# Point mutations in a minibinder against a Campylobacter BspA family protein

Target, a BspA family leucine-rich repeat surface protein from Campylobacter sp. 2018MI13 (possibly a single domain): MKKYKPTTKEELKKLVKNKTIYLGDIDTSLITDMSGLFKNSAREDFSGINEWNTSNVTDMSGMFSSCEYFNEALSFDTSKVTNMSHMFENCFDFNQPLNFNTS

Starting minibinder, 88 residues: QSFIRLASPEDEEKADAYLNQAKRNLDILKGMGVTESQLNQVRDSVVESLAERVRELNSKGYYTLAEIEAIVRKRLGGIYEEVLAAIQ

This is the structural model for those sequences.
């Protein structure tokens, strides 16, 4: 039994913003819209995400847009997804600038 | 062995890094069971984003945006075909 079962995108978004929550503890089976879910996320650990039930998801657009550290192989069920545009937009900005002077 | 000529080796190195990440963003689809239509949606958005990032490095104006798009689309053709083969 998973610890969390969000019923809205807003609840899911709040959960994923909390970096101390293991993504595999989230039952996503009620979620149909995952658009922009990790947009601009600084999360470094995406382990557990492949335990997600995405069988009812219809929109994954921009889901990982501007995720600087995203590097997880995905095995989502995309059979109902009609929009995958910009799913990985700007994920290739590996501009890891330590600012020039960290003194 | 930069795929595109820019004003400095540093800019060319950044462009090469962007291309390599774009290839990974397509490669990730091999595990997702996407359709060809879904693959094309992701490929087109990756091409658009990569071309814009390279255009930002194109400070001397050696290429138009359309030329950059054609170049990057061609360089992503190999990984695109690999993903297409994996989903069929």
């Amino acid at each position: 039994m998973k610890k969390y079962k969000p019923t809205t995108k807003e609840e899911l978004k709040k959960l994923v913003k909390n970096k101390t929550i293991y993504l595999g503890d989230i039952d996503t089976s009620l979620i149909t819209d995952m658009s922009g879910l990790f947009k601009n996320s600084a999360r470094e650990d995406f382990s557990g995400i492949n335990e997600w039930n995405t069988s009812n998801v219809t929109d994954m657009s921009g889901m990982f847009s501007s995720c600087e550290y995203f590097n997880e192989a995905l095995s989502f069920d995309t059979s109902k997804v009609t929009n995958m545009s910009h799913m990985f937009e700007n994920c290739f900005d590996f501009n890891q600038p330590l600012n020039f002077n960290t003194s | 062995q930069s795929f595109i000529r820019l004003a400095s080796p540093e800019d060319e190195e950044k462009a090469d890094a962007y291309l390599n990440q774009a290839k990974r963003n397509l490669d990730i689809l091999k595990g997702m069971g996407v359709t060809e239509s879904q693959l094309n949606q992701v490929r087109d958005s990756v091409v658009e984003s990569l071309a814009e990032r390279v255009r930002e490095l194109n400070s001397k104006g050696y290429y138009t945006l359309a030329e950059i798009e054609a170049i990057v689309r061609k360089r992503l053709g190999g990984i695109y075909e690999e993903v297409l083969a994996a989903i069929q």

The site lay in target loops, mainly between F70 and F94. Binder helix 1 ran from target F92 and F94, past F88, to L74 and F76. Helix 2 met the stretch from target T78 to H86 and reached F92 and D93. All mutations were in the binder. Structures and outcomes alike were computed, and none was measured in an assay.

Trial 1. Q41→H was predicted to weaken binding greatly. In helix 2, Q41 had hydrogen-bonded to the backbone of target M84, whereas the variant could not be placed reliably on the target. A rigid imidazole may lack the reach of glutamine's flexible amide. The starting design remained the running best.

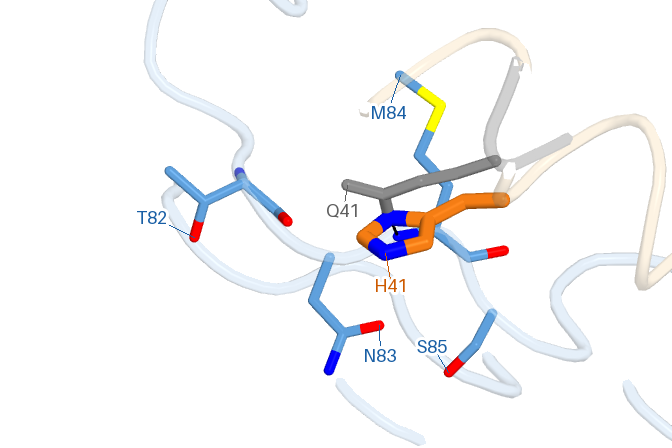
Q41→H beside target T82, N83, M84 and S85, with the old side chain in gray, the new one in orange and target residues in blue. These views use one predicted model apiece and draw its polar contacts as dashes; a bond that most other predictions lack is treated as absent in the text.

Trial 2. In the computational screen, L29→K caused a large loss of predicted binding and was dropped. L29, in helix 1, had only grazed target M84 and F88, and the lysine variant's position was uncertain. Leucine may support the nonpolar edge of the interface in a way that a charged chain cannot.

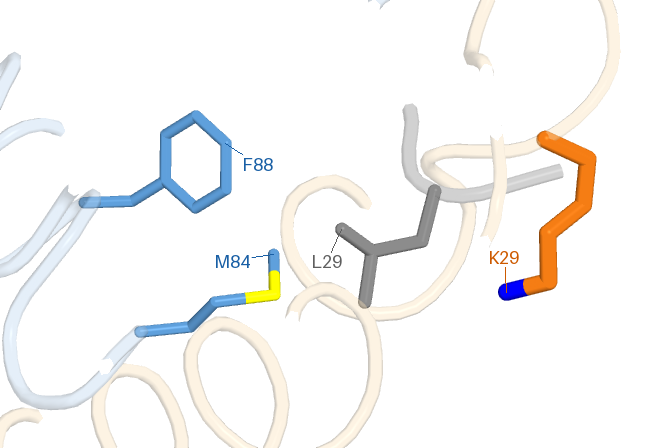
L29→K near target M84 and F88, with the variant overlaid on the earlier design's pose.

Trial 3. With V42→I, the expected result was weaker binding. V42, in helix 2, had packed against target M84 and F88; with isoleucine, no dependable arrangement emerged. Since the mutation added just a methylene group, the space there may be tight. Valine was retained.

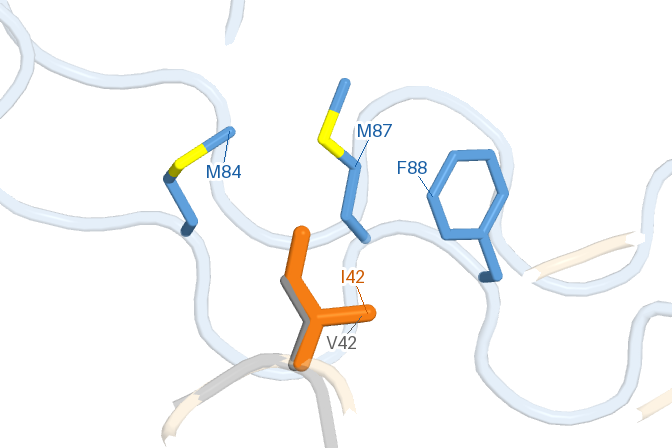
V42→I with target M84, M87 and F88.

Trial 4. R53→F substantially weakened the modelled interaction and was discarded. R53, in helix 2, had rested on target F92 and formed a salt bridge with D93. The variant's contacts could not be established, but phenylalanine cannot pair with a carboxylate, so loss of the positive charge was a likely cause.

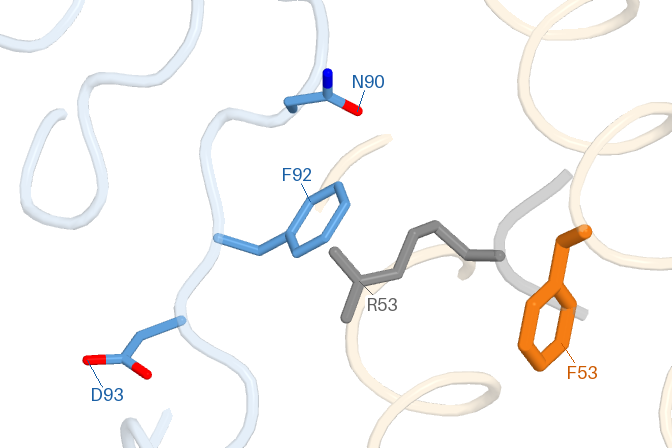
R53→F with target N90, F92 and D93.

Trial 5. Q41→E was predicted to weaken binding, and glutamine stayed. The model gave no trustworthy complex to compare with the original hydrogen bond to the target M84 backbone. Glutamate has glutamine's shape but normally cannot donate a hydrogen bond. Taken with the histidine result, this suggested a need for both the reach and the chemistry of the amide.

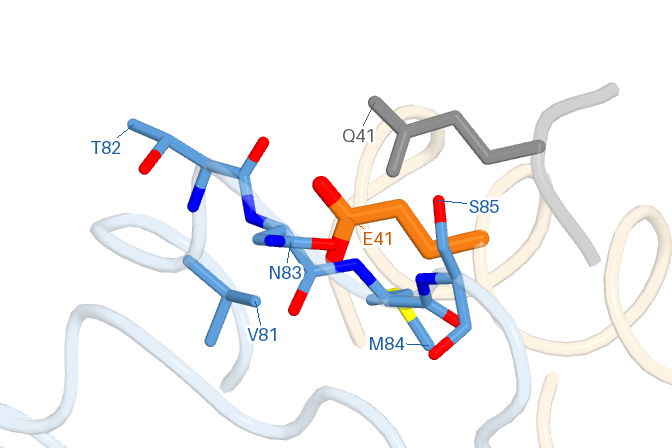
Q41→E, superimposed on the earlier design's pose, beside target V81 through S85.

Trial 6. With V42→R, the expected result was much weaker binding, so it was not kept. Valine's packing on target M84 and F88 gave way to an uncertain placement. Arginine is long and charged, which probably suited this compact, nonpolar spot poorly.

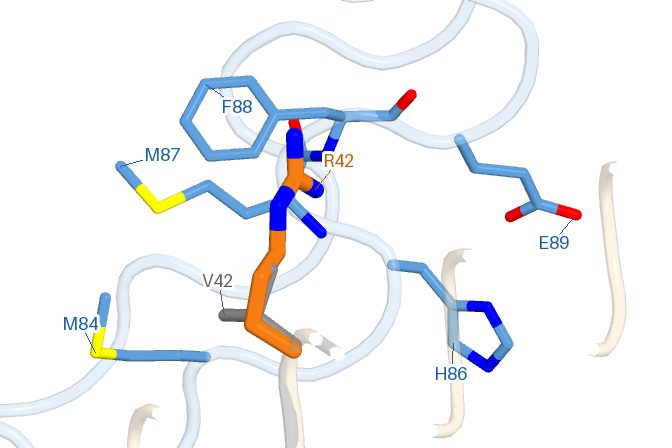
V42→R, overlaid on the earlier design's pose, with target M84, H86, M87, F88 and E89.

Trial 7. S45→K sharply reduced predicted binding and was set aside. S45, in helix 2, had lain against target H86 and hydrogen-bonded to its backbone. The lysine variant's binding mode was unresolved. A serine bond to backbone requires close approach, which a long side chain may have obstructed.

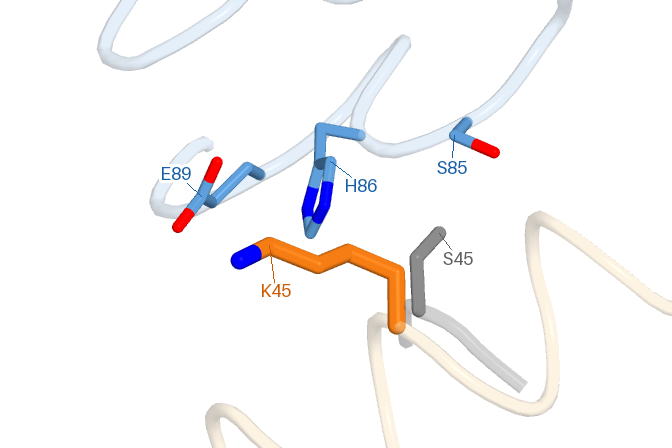
S45→K near target S85, H86 and E89, with the variant placed on the earlier design's pose.

Trial 8. In the screen, V42→W was predicted to weaken binding and went no further. The model could not settle on a complex. Tryptophan could in principle stack on target F88, but its bulk probably exceeded the room that valine had occupied against M84 and F88.

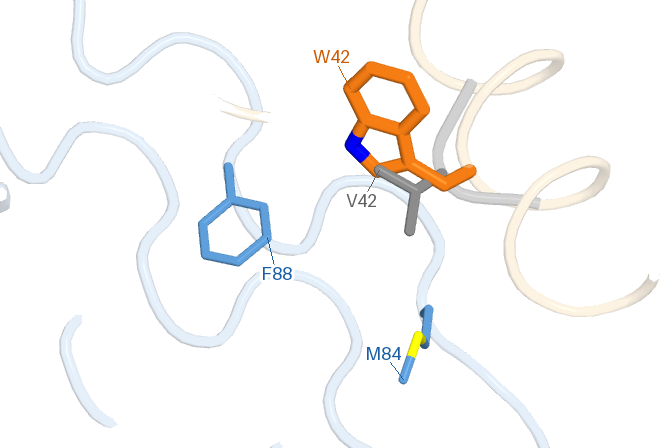
V42→W with target M84 and F88.

Trial 9. With V42→D, a loss of binding was expected, and valine again stayed. No reliable contacts replaced those with target M84 and F88. Aspartate is near valine in size, but burying its charge against these residues would be costly. The position appeared to need a side chain that was both small and nonpolar.

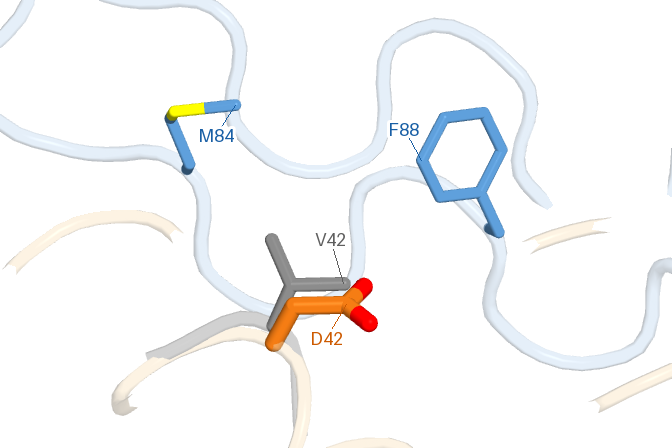
V42→D, superimposed on the earlier design's pose, with target M84 and F88.

Trial 10. Y18→Q markedly weakened the modelled interaction and was not adopted. Y18, in helix 1, had packed on target F92, while the glutamine variant's orientation was in doubt. A flexible, polar amide was presumably a poor substitute for a broad ring against phenylalanine.

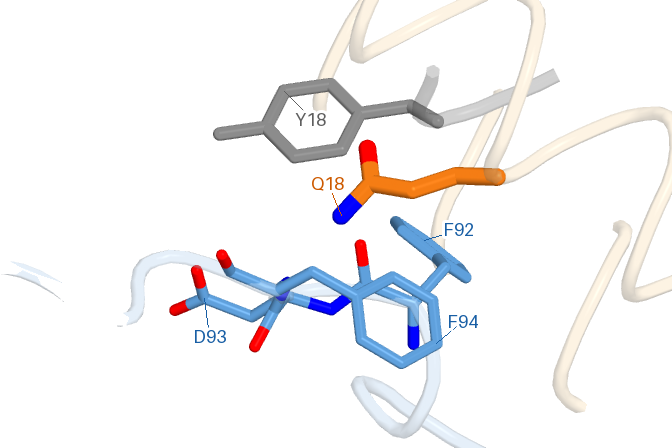
Y18→Q near target F92, D93 and F94, with the variant overlaid on the earlier design's pose.

Trial 11. L29→A was predicted to weaken binding, leaving the starting design as the running best. Leucine's slight contact with target M84 and F88 hardly explained this, and the variant yielded no dependable complex. Like the lysine result, it hinted at an indirect role, perhaps in bracing the binder's own helices.

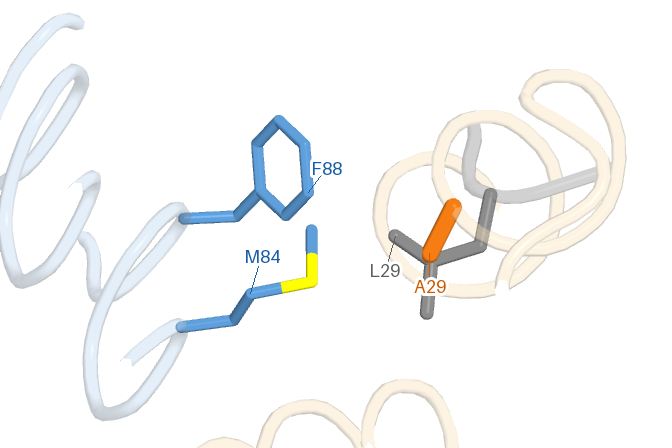
L29→A with target M84 and F88.

Trial 12. With N25→L, the expected result was stronger binding, and the variant became the running best. N25, in helix 1, had packed on target F88 without hydrogen-bonding to the target. Leucine kept that contact and added C91, although binder I28 lost contact with target E72. Replacing a polar amide with a hydrocarbon of similar size probably matched this nonpolar patch better, and leucine also favors helices.

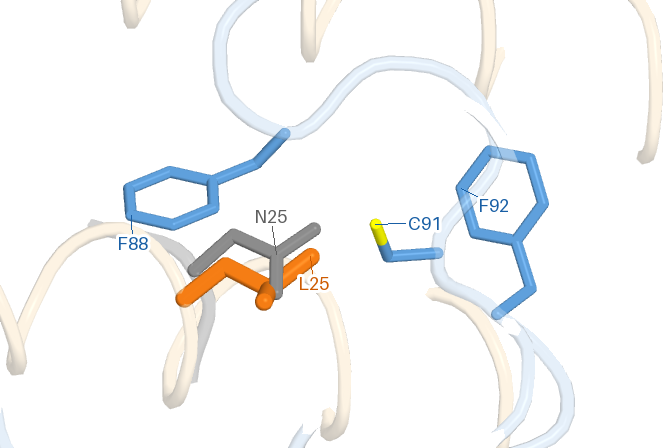
N25→L with target F88, C91 and F92.

Trial 13. L29→F weakened the modelled interaction relative to the L25 design and was dropped. Where leucine had only brushed target M84 and F88, phenylalanine packed on F88, and binder S45 gained contact with target S85. However, binder L25 lost target C91, suggesting that the ring disturbed neighboring packing. With lysine and alanine also disfavored, leucine appeared to have the most suitable size and polarity.

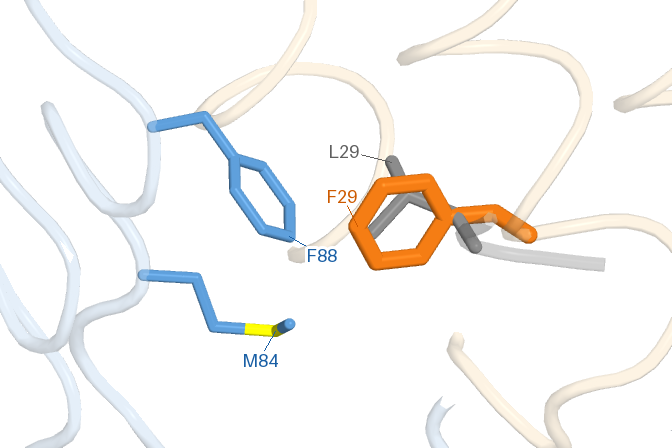
L29→F with target M84 and F88.

Trial 14. Q38→L was predicted to strengthen binding, and it joined L25 in the running best. Q38, in helix 2, had packed on target M84 and hydrogen-bonded to T78 and to the backbones of T78 and V81. Leucine gave up those bonds and packed on V81, T82 and M84. Elsewhere, binder Y18 reached target F94, and binder S49 hydrogen-bonded to the side chain and backbone of target N90. Well-fitted nonpolar packing, perhaps with a small shift of the binder, seemed to outweigh the lost bonds.

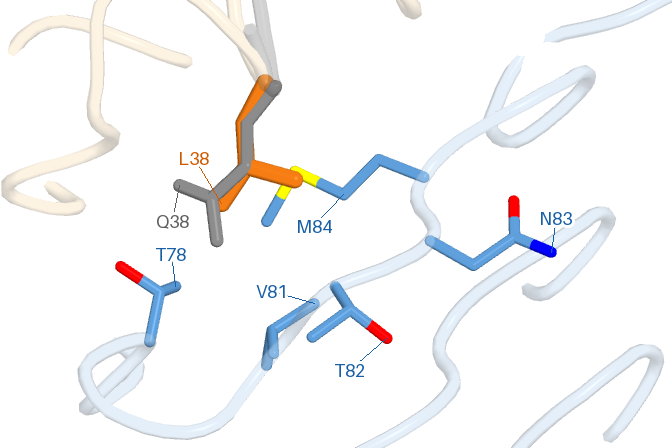
Q38→L with target T78, V81, T82, N83 and M84.

Trial 15. With L38→I, the expected result was a large loss of binding, so leucine was retained. Isoleucine still packed on target T82 and M84 but lost V81. The side-chain hydrogen bond from binder S49 to target N90 and the salt bridge from binder R53 to target D93 also disappeared. Because these residues are isomers, shape was the likely issue: branching next to the backbone may have displaced helix 2.

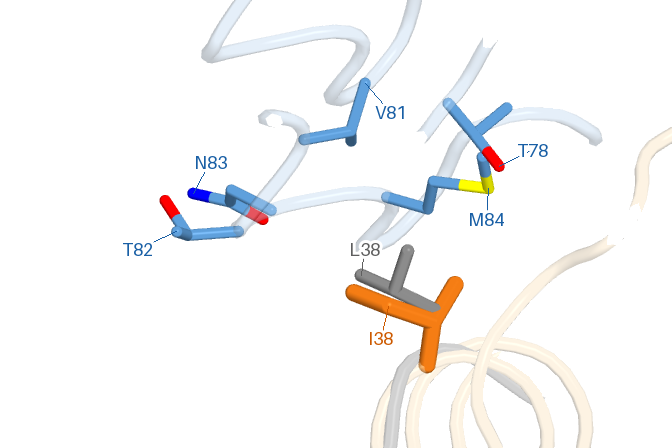
L38→I with target T78, V81, T82, N83 and M84.

Trial 16. V34→L reduced predicted binding and was not carried forward. V34, in the loop between helices 1 and 2, had packed on target M84. Leucine added T78, and binder L29 gained contact with target F88. However, the backbone hydrogen bond between binder M32 and target T78 was lost, as was the side-chain bond between binder S49 and target N90. The larger residue may have nudged the loop out of position.

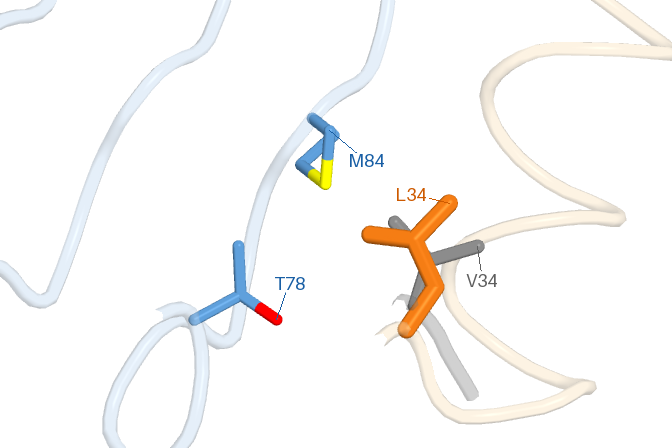
V34→L with target T78 and M84.

Trial 17. In the screen, R53→K was predicted to strengthen binding, and the variant became the running best. Like arginine, lysine packed on target F92 and formed a salt bridge with D93, so the contacts did not explain the gain. Together with the phenylalanine result, it was consistent with a need for positive charge on a flexible chain.

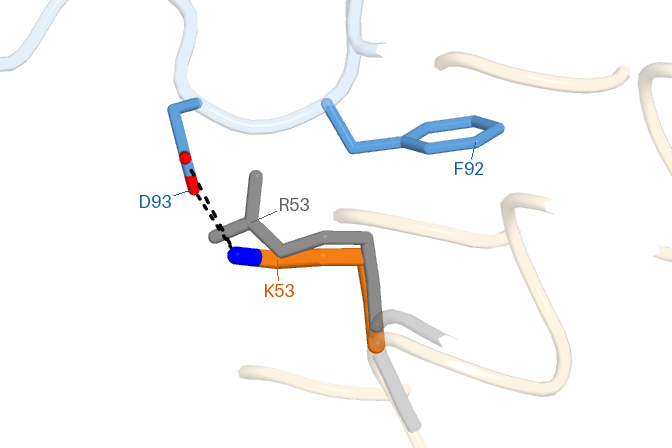
R53→K with target F92 and D93.

The best design overall carried N25→L/Q38→L/R53→K. Its interface was modelled with confidence, and it was predicted to bind far better than the starting design.

Final sequence: QSFIRLASPEDEEKADAYLNQAKRLLDILKGMGVTESLLNQVRDSVVESLAEKVRELNSKGYYTLAEIEAIVRKRLGGIYEEVLAAIQ

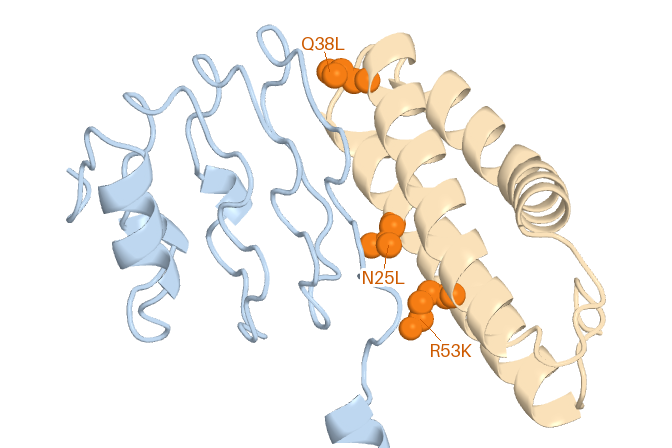
The whole final complex, with the target in pale blue, the binder in pale orange and side chains that differ from the start as orange spheres.

For this target, the predictions favored closely fitted nonpolar side chains over M84, F88 and F92. In the binder, that meant leucine at 25 against target F88, C91 and F92, leucine at 38 against target V81 through M84, valine at 34 and 42 beside target M84, and tyrosine at 18 on target F92. Leucine was also preferred at 29, despite little direct contact. Binder I28 and M32 covered the region around target L74, but were not varied.

The favored polar residues each had a specific partner: binder Q41 bonded to the target backbone around M84, binder S45 to the backbone of target H86, and binder K53 to target D93. The predictions argued against charge at 29 or 42, added bulk at 29, 34, 42 or 45, and truncation at 29. They also disfavored isoleucine at 38 and removal of the ring at 18, the amide at 41 or the positive charge at 53.